The target is a eukaryotic 10 kDa chaperonin, a member of the family that caps the Hsp60 protein-folding chamber. The site lies along its C-terminal strand and neighbouring loops, and the binder is an 81-residue minibinder.

Target sequence: MMKRLIPTFNRILVQGVIQPAKTESGILLPEKASKLNSGKVIAVGPGSRDKDGKLIPVSVKEGDTVLLPEYGGTQVKLGEKEYHLFRDEDVLGTLHED

Starting binder: SRLRITINVRNMRRHLRRALRMARRYKAEGEIARAKMLVDALRRLVAHMREYGVPTPEADQVIREAERYLRMLERIYREMQ

A model of the two together, with the target as the first chain:
Amino acid sequence: MMKRLIPTFNRILVQGVIQPAKTESGILLPEKASKLNSGKVIAVGPGSRDKDGKLIPVSVKEGDTVLLPEYGGTQVKLGEKEYHLFRDEDVLGTLHED
Amino acid sequence: SRLRITINVRNMRRHLRRALRMARRYKAEGEIARAKMLVDALRRLVAHMREYGVPTPEADQVIREAERYLRMLERIYREMQ
Repeated sequence: MMKRLIPTFNRILVQGVIQPAKTESGILLPEKASKLNSGKVIAVGPGSRDKDGKLIPVSVKEGDTVLLPEYGGTQVKLGEKEYHLFRDEDVLGTLHED
Repeated sequence: SRLRITINVRNMRRHLRRALRMARRYKAEGEIARAKMLVDALRRLVAHMREYGVPTPEADQVIREAERYLRMLERIYREMQ
């Protein structure tokens, strides 16, 4: 299946939502930070429109690793794979390892 | 390899402003609780960034702004009791 779920409005599709103890580079995060979820953005919706009709795109793009609250999101299964839909406004930040 | 975290300032501001509007108009205590949870999560994230030596000046500004909003929300709610 080549087509994937395309989120609507200001939603994003995220995969691999877990509570990591360390980053991809092996850096250990503090124990309390392990309650922050992270995941990879697989798809983004077009965004939302403001009062003037101007399109406001979502704040993240495909491929980003995002930090998410412990709650929220809607689980979506596509075949054997599990994804989560979040609203753009639920994203706390983006993690980069350069 | 360097760890770097970008705070989603625009989204945090939108959420906090919405909570303020809802509290003023509808006394939506649930929105106040959600705003507190988001501010607490942001504080923890910023504390971790600082522990790793990552600059957080924009995040500090957002946290201060959010704390002002929370104080306003709490004051408004108290006055309505």

The site includes target L92 to E97 in the strand, D88 to D90 just before it, and nearby L36, L67 and P69 to Y71. All structures and binding outcomes here are computed, not measured. Each variant alters the working design, the best so far, and is compared with it. Changed residues always belong to the binder.

## Variant 1

Q: Does I7->Q/R14->Y/L45->I compromise recognition of the target?

A: Yes, predicted recognition is compromised. Originally, strand residue I7 grazes target L92 and G93, R14 in helix 1 grazes target I56, and L45 in helix 2 rests against target L36 and L67. The variant cannot be placed reliably, so the responsible change is unclear. The starting binder remains the working design.

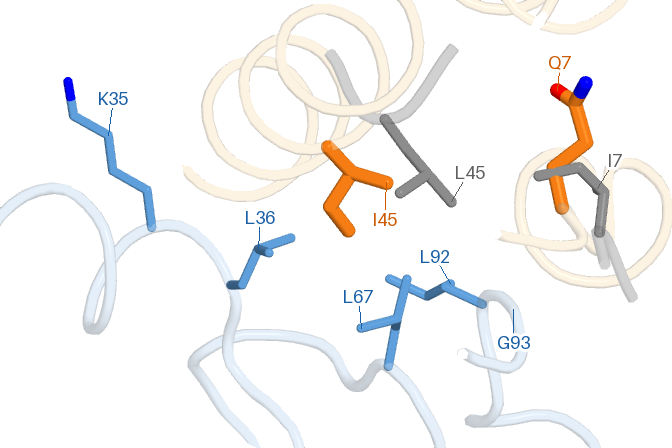
L45->I and I7->Q near target L36, L67, L92 and G93, with old side chains gray, new ones orange and target residues blue. Throughout, dashed lines are the polar contacts of just the one model drawn; the text goes by what most predictions agree on, which may be fewer bonds.

## Variant 2

Q: For L3->F/T6->S/A41->K, in which direction does binding move?

A: Neither way, by prediction. The pose shifts, and strand position 3 keeps target L95 while trading target T23 for E97. S6 retains the backbone hydrogen bond to target T94, which needs no particular side chain. K41 in helix 2 only brushes the target. Nothing is carried forward.

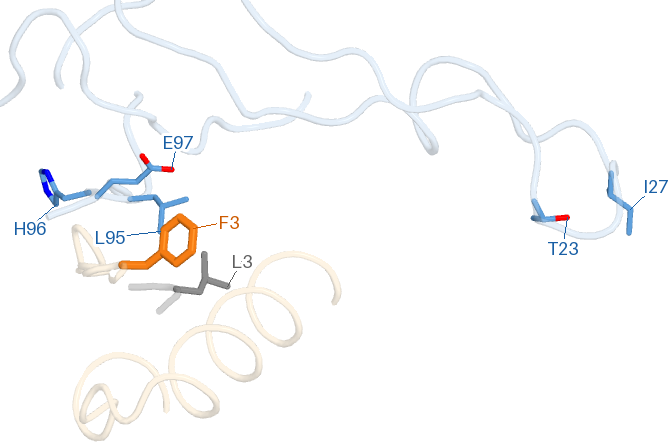
L3->F beside target T23, L95 and E97.

## Variant 3

Q: Does R4->E/I5->Y/R34->Y enhance binding?

A: No, it reduces predicted binding, and no reliable pose emerges. Strand residue R4 had formed a salt bridge with target D98, which glutamate could repel. Tyrosine may also crowd the space I5 filled against target L67 and L95. R34, in helix 2, had only skimmed target Y71.

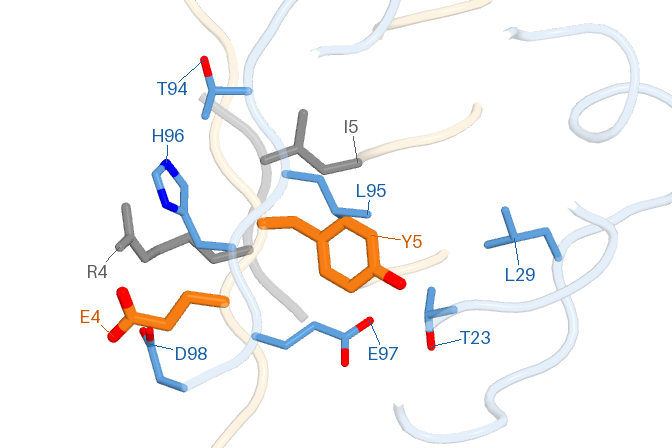
R4->E and I5->Y, laid onto the earlier pose, near target L95, H96 and D98.

## Variant 4

Q: Does R2->Y/R4->V show enhanced affinity over the working design?

A: No, predicted affinity is diminished, and the pose is uncertain. Loop residue R2 had bonded to target D98 through its backbone, while R4 supplied the salt bridge. Removing both positive charges near the target's acidic tail plausibly hurts.

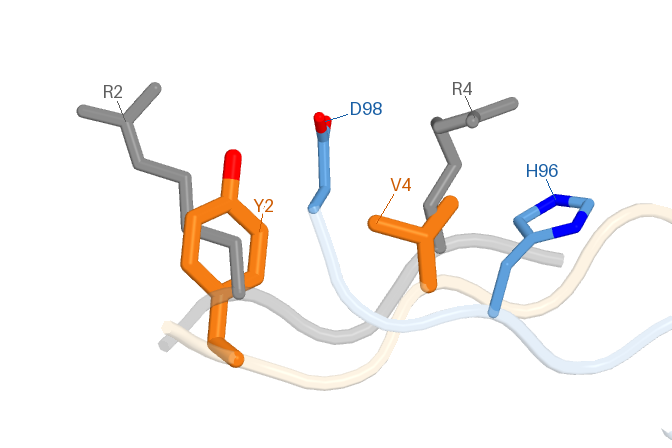
R4->V and R2->Y near target H96 and D98.

## Variant 5

Q: Should we worry that L38->M/L45->I might wreck binding?

A: No, the model leaves binding about the same. In a shifted pose, these helix 2 residues find new partners: M38 meets target Y71, and I45 leaves target L36 and L67 for L92. Both stay hydrophobic, which may explain the tolerance, and suspicion in variant 1 moves toward I7->Q or R14->Y. Neither change is kept.

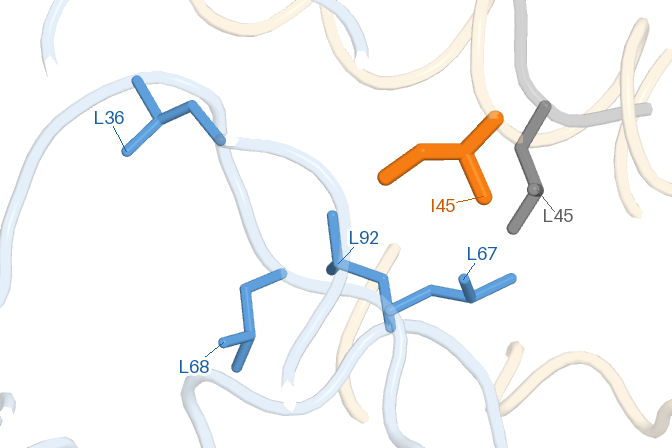
L45->I among target L36, L67 and L92.

## Variant 6

Q: Does R34->M/E51->D compromise recognition?

A: No, predicted recognition is essentially unaffected. M34 lies against target Y71 more closely than arginine did, without evident benefit. Position 51, in helix 2, has no lasting target contact either way. The working design stands.

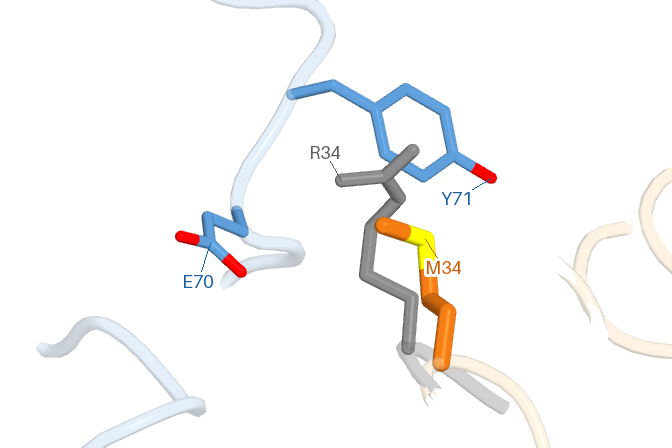
R34->M near target E70 and Y71, with the old binder laid onto the new pose.

## Variant 7

Q: Which way does A19->D/E29->M move binding?

A: Upward: predicted binding improves. Neither helix 1 position had a steady contact, but D19 now leans against target Y71 and hydrogen-bonds to it, as a carboxylate can with a tyrosine hydroxyl. M29 stays off the target. Binder H15 also gains a hydrogen bond to target D90, and I5 reaches target P30. D19 offers the more direct explanation, though it is not tested alone. Both changes enter the working design.

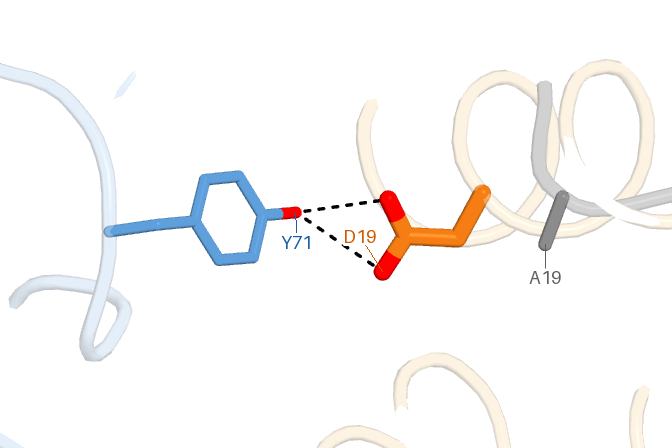
A19->D beside target Y71, with the old binder laid onto the new pose.

## Variant 8

Q: Does M29->Q/H48->N/R68->E enhance binding?

A: No, predicted binding falls sharply, leaving no trustworthy pose. Of these residues, only H48 in helix 2 had steady contacts, nestling against target L28 and P30 and hydrogen-bonding to the L28 backbone. Asparagine is polar too but lacks the ring, making it the leading suspect.

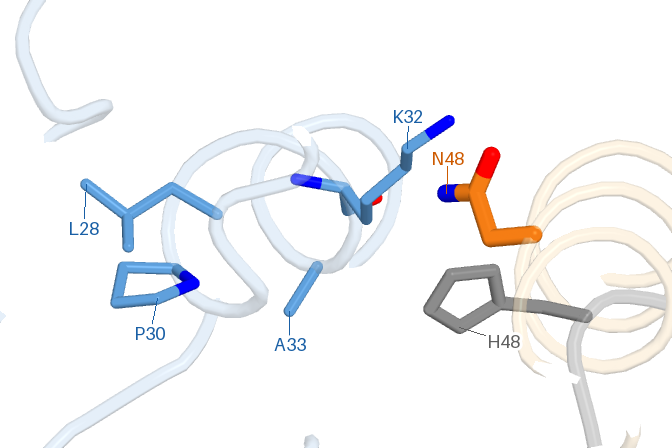
H48->N near target L28 and P30.

## Variant 9

Q: Does A35->V/H48->N/D60->N show enhanced affinity over the working design?

A: No, computed affinity is greatly diminished, and the binder again has no settled position. A35 in helix 2 and D60 in helix 3 had no lasting target contacts. Sharing H48->N with variant 8 strengthens the inference that the histidine matters.

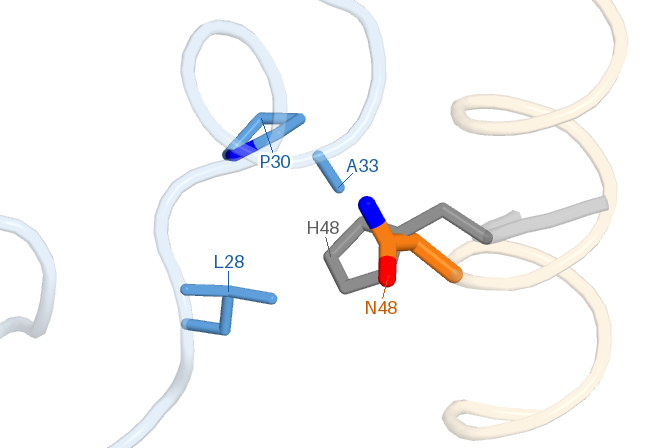
H48->N, laid onto the earlier pose, near target L28, P30 and A33.

## Variant 10

Q: Is there reason to fear that R4->V/N11->I/R34->Y spoils binding?

A: Yes, binding is predicted to worsen greatly, with no dependable pose. N11 in helix 1 had hydrogen-bonded to the backbone of target D88 and V91, which an isoleucine side chain cannot do. R4's salt bridge is also removed, and R34 had been touching target Y71, so blame cannot be assigned.

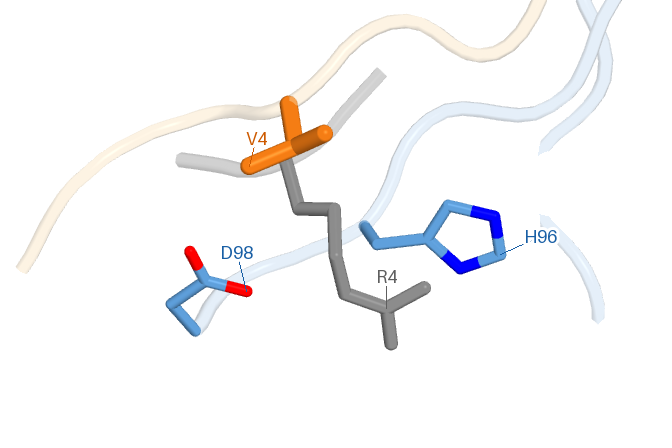
R4->V beside target H96 and D98.

## Variant 11

Q: Does R4->N/R34->Q compromise recognition?

A: Yes, predicted recognition suffers. N4 keeps the backbone bond to target H96, but a neutral hydrogen bond replaces the salt bridge to target D98. Q34 still contacts target Y71, while binder H48 loses its bond to target L28. Despite new contacts elsewhere, the result fits a preference for positive charge at position 4.

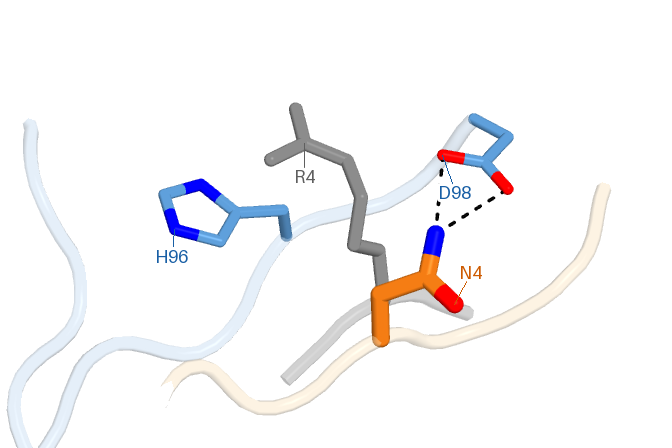
R4->N beside target H96 and D98.

## Variant 12

Q: For N11->Y/R18->Y/R34->F, in which direction does binding move?

A: Downward: predicted binding deteriorates severely, and the complex cannot be modelled with confidence. Tyrosine is probably too bulky to reproduce N11's bonds to the backbone of target D88 and V91. The other new rings could contribute, replacing R34 at target Y71 and R18, a helix 1 residue with no steady contact.

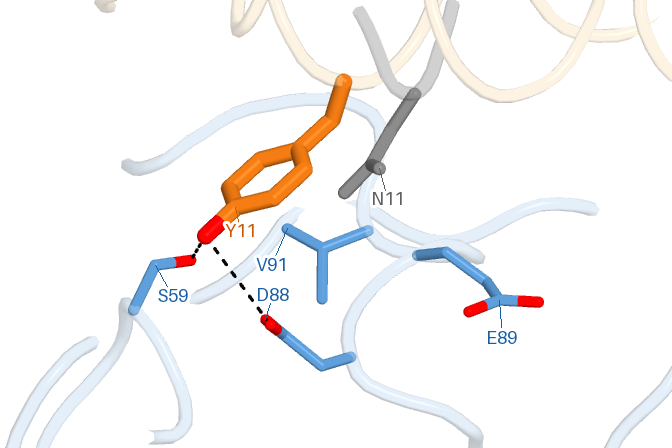
N11->Y near target D88, E89 and V91.

## Variant 13

Q: Does H15->S/R34->M enhance binding?

A: No, it reduces predicted binding. H15 in helix 1 had fitted against target P69, D90 and L92, hydrogen-bonding to D90 and the E89 backbone. The short serine only grazes this patch. M34 keeps target Y71 and was tolerated in variant 6, so losing the histidine is the likelier cause.

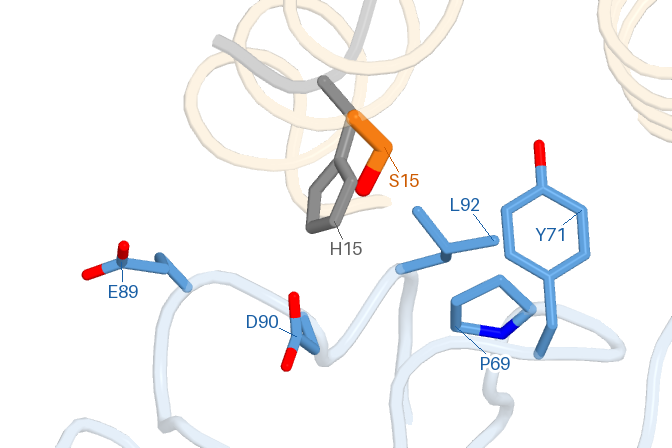
H15->S near target P69, E89, D90 and L92.

## Variant 14

Q: Does L3->F/A41->S/L45->A show enhanced affinity over the working design?

A: No, predicted affinity is diminished. F3 keeps target L95, and S41 moves from target L36 to Y71. L45 had rested against target P30 and L67, whereas alanine only skims target L36 and L92. Binder D19 also loses its bond to target Y71. Since F3 was tolerated in variant 2, the smaller or more polar helix 2 side chains look more suspect.

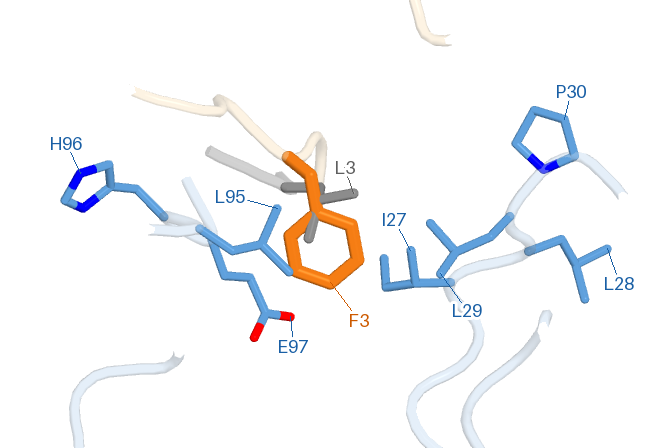
L3->F near target I27, L95 and E97.

## Variant 15

Q: Should we worry that R2->E/H15->Q might wreck binding?

A: Yes, binding is predicted to be far worse, with no credible pose. Glutamine can form hydrogen bonds but may not reproduce the fit of H15's ring against target P69 and L92. E2 also puts negative charge where R2 met target D98. Either could be responsible.

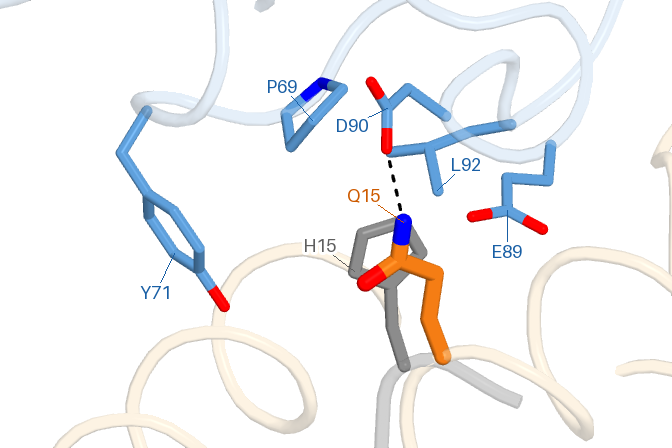
H15->Q near target P69, E89, D90 and L92.

## Variant 16

Q: Does R34->E/A35->V/D60->N compromise recognition?

A: No, predicted recognition improves greatly. Position 34 gives up target Y71, and none of the new residues steadily touches the target, so their contacts do not explain the gain. The pose shifts: binder I5 trades target P30 for L67, T6 adds a hydrogen bond to target H96, and N8 settles against target L92, while H15 releases target D90.

An indirect effect on the binder's shape or seating is possible, but no single change can be credited. The presence of V35 and N60 here further implicates H48->N in variant 9. All three changes join the working design.

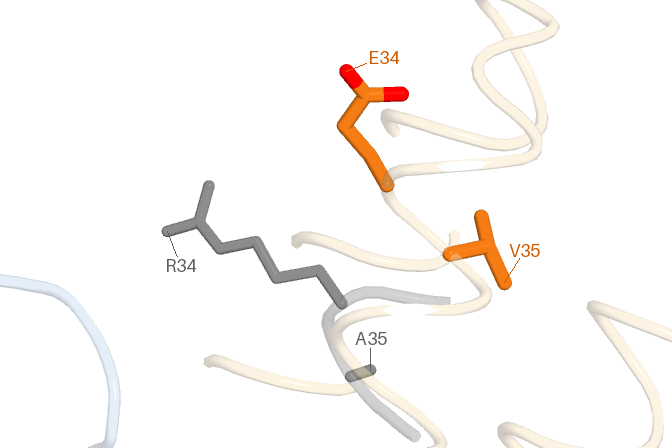
R34->E and A35->V, with the old binder laid onto the new pose and no target residue close enough to draw.

## Variant 17

Q: Which way does I7->L/N8->P/R44->K move binding?

A: Steeply downward, by prediction, and the pose becomes uncertain. Loop residue N8 had made a backbone hydrogen bond with target L92. Proline lacks an amide hydrogen and restricts the backbone, so it could disrupt that pairing. The other changes are milder, affecting I7's light touch on target L92 and G93, and the salt bridge from R44 in helix 2 to target E70.

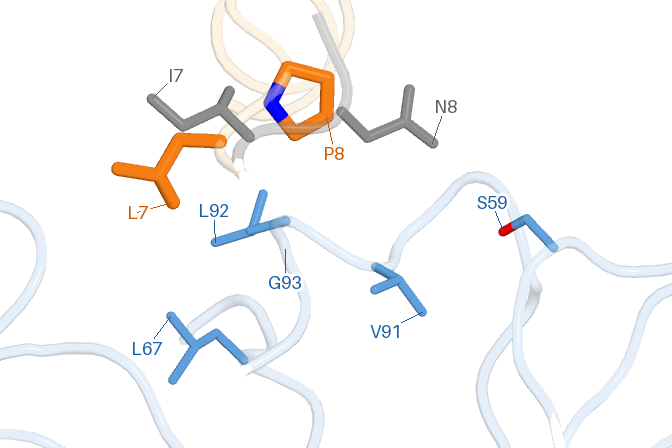
N8->P and I7->L near target V91, L92 and G93.

## Variant 18

Q: Does R2->A/N11->D/L45->R enhance binding?

A: No, predicted binding drops heavily, and no convincing placement is found. Aspartate matches N11's size but cannot donate its side-chain hydrogen bonds, and it brings negative charge toward target D88 and E89. Arginine puts a charge where L45 met hydrophobic target L92. Both are plausible causes, and losing R2 near target D98 may contribute.

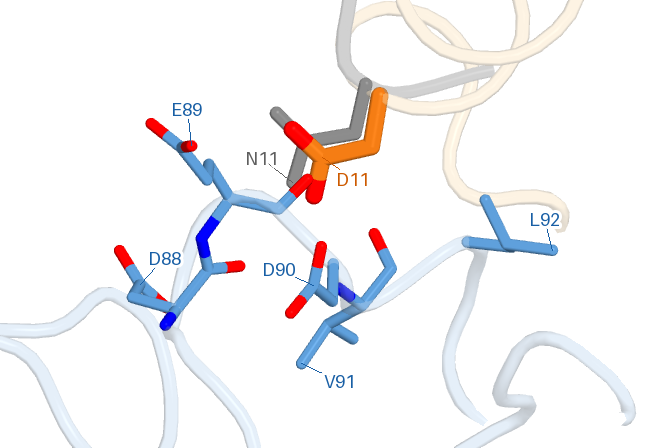
N11->D, laid onto the earlier pose, near target D88, E89 and V91.

## Variant 19

Q: Does L3->Y/T6->S/I7->W show enhanced affinity over the working design?

A: No, modelled affinity is diminished. Y3 keeps target L95 and adds E97, and S6 preserves the bonds to target T94 and H96. W7 reaches target L67, but binder N8 loses its side-on contact with target L92. Variant 2 tolerated S6 and a ring at position 3, so tryptophan's bulk is the likeliest problem. The working design is unchanged.

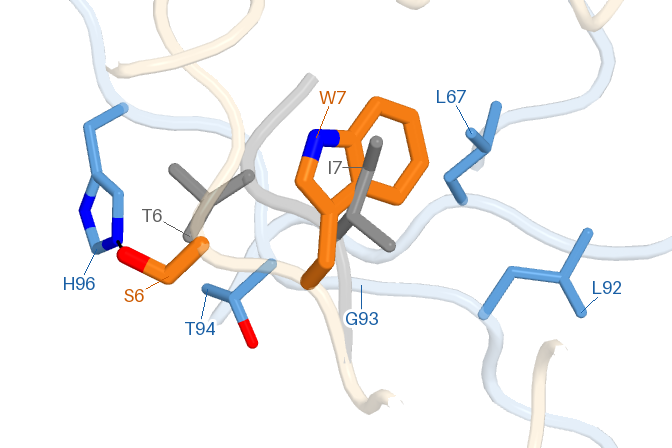
T6->S and I7->W near target L67, L92, T94 and H96.

## What the target favors

The best design is variant 16, predicted to bind far better than the start and with a confidently modelled interface. It carries A19->D/E29->M/R34->E/A35->V/D60->N.

Final binder: SRLRITINVRNMRRHLRRDLRMARRYKAMGEIAEVKMLVDALRRLVAHMREYGVPTPEANQVIREAERYLRMLERIYREMQ

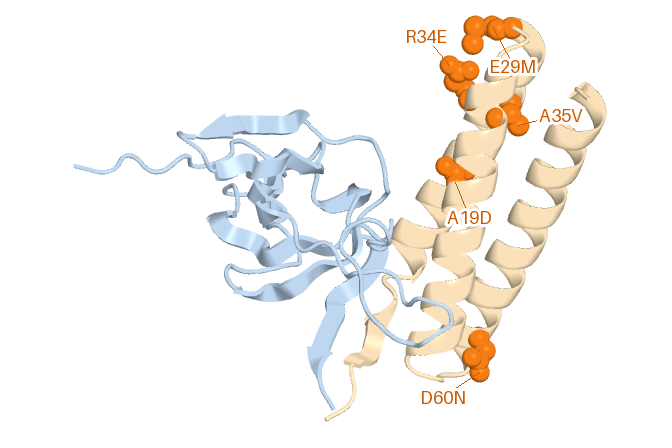
The final complex, with the target pale blue, the binder pale orange and side chains that differ from the start as orange spheres.

The predictions favor a binder that pairs with the target's terminal strand: the backbones of binder R2, R4, T6 and N8 bond to target D98, H96, T94 and L92, respectively. Hydrophobic side chains at binder positions 3 and 5 cover target L95 and L67. Arginine appears preferable at position 4, although its salt bridge is not evident in the final pose.

On helix 1, the predictions favor asparagine at 11, bonding to the backbone of target D88 and V91, and histidine at 15, against target P69 and L92. On helix 2, M37 and L38 cover target Y71, and R44 pairs with target E70. Position 45 appears to need a mid-sized hydrophobic residue, and 48 its histidine, which ends up against target L36. The five retained changes make no steady target contact in the final model, even D19, so positions outside the interface deserve attention too.

Because changes came in groups, the cautions are inferences. The predictions argue against acidic residues near the target's tail, a polar or very bulky residue at binder position 7, proline at 8, a tiny or charged residue at 45, and replacing N11, H15 or H48.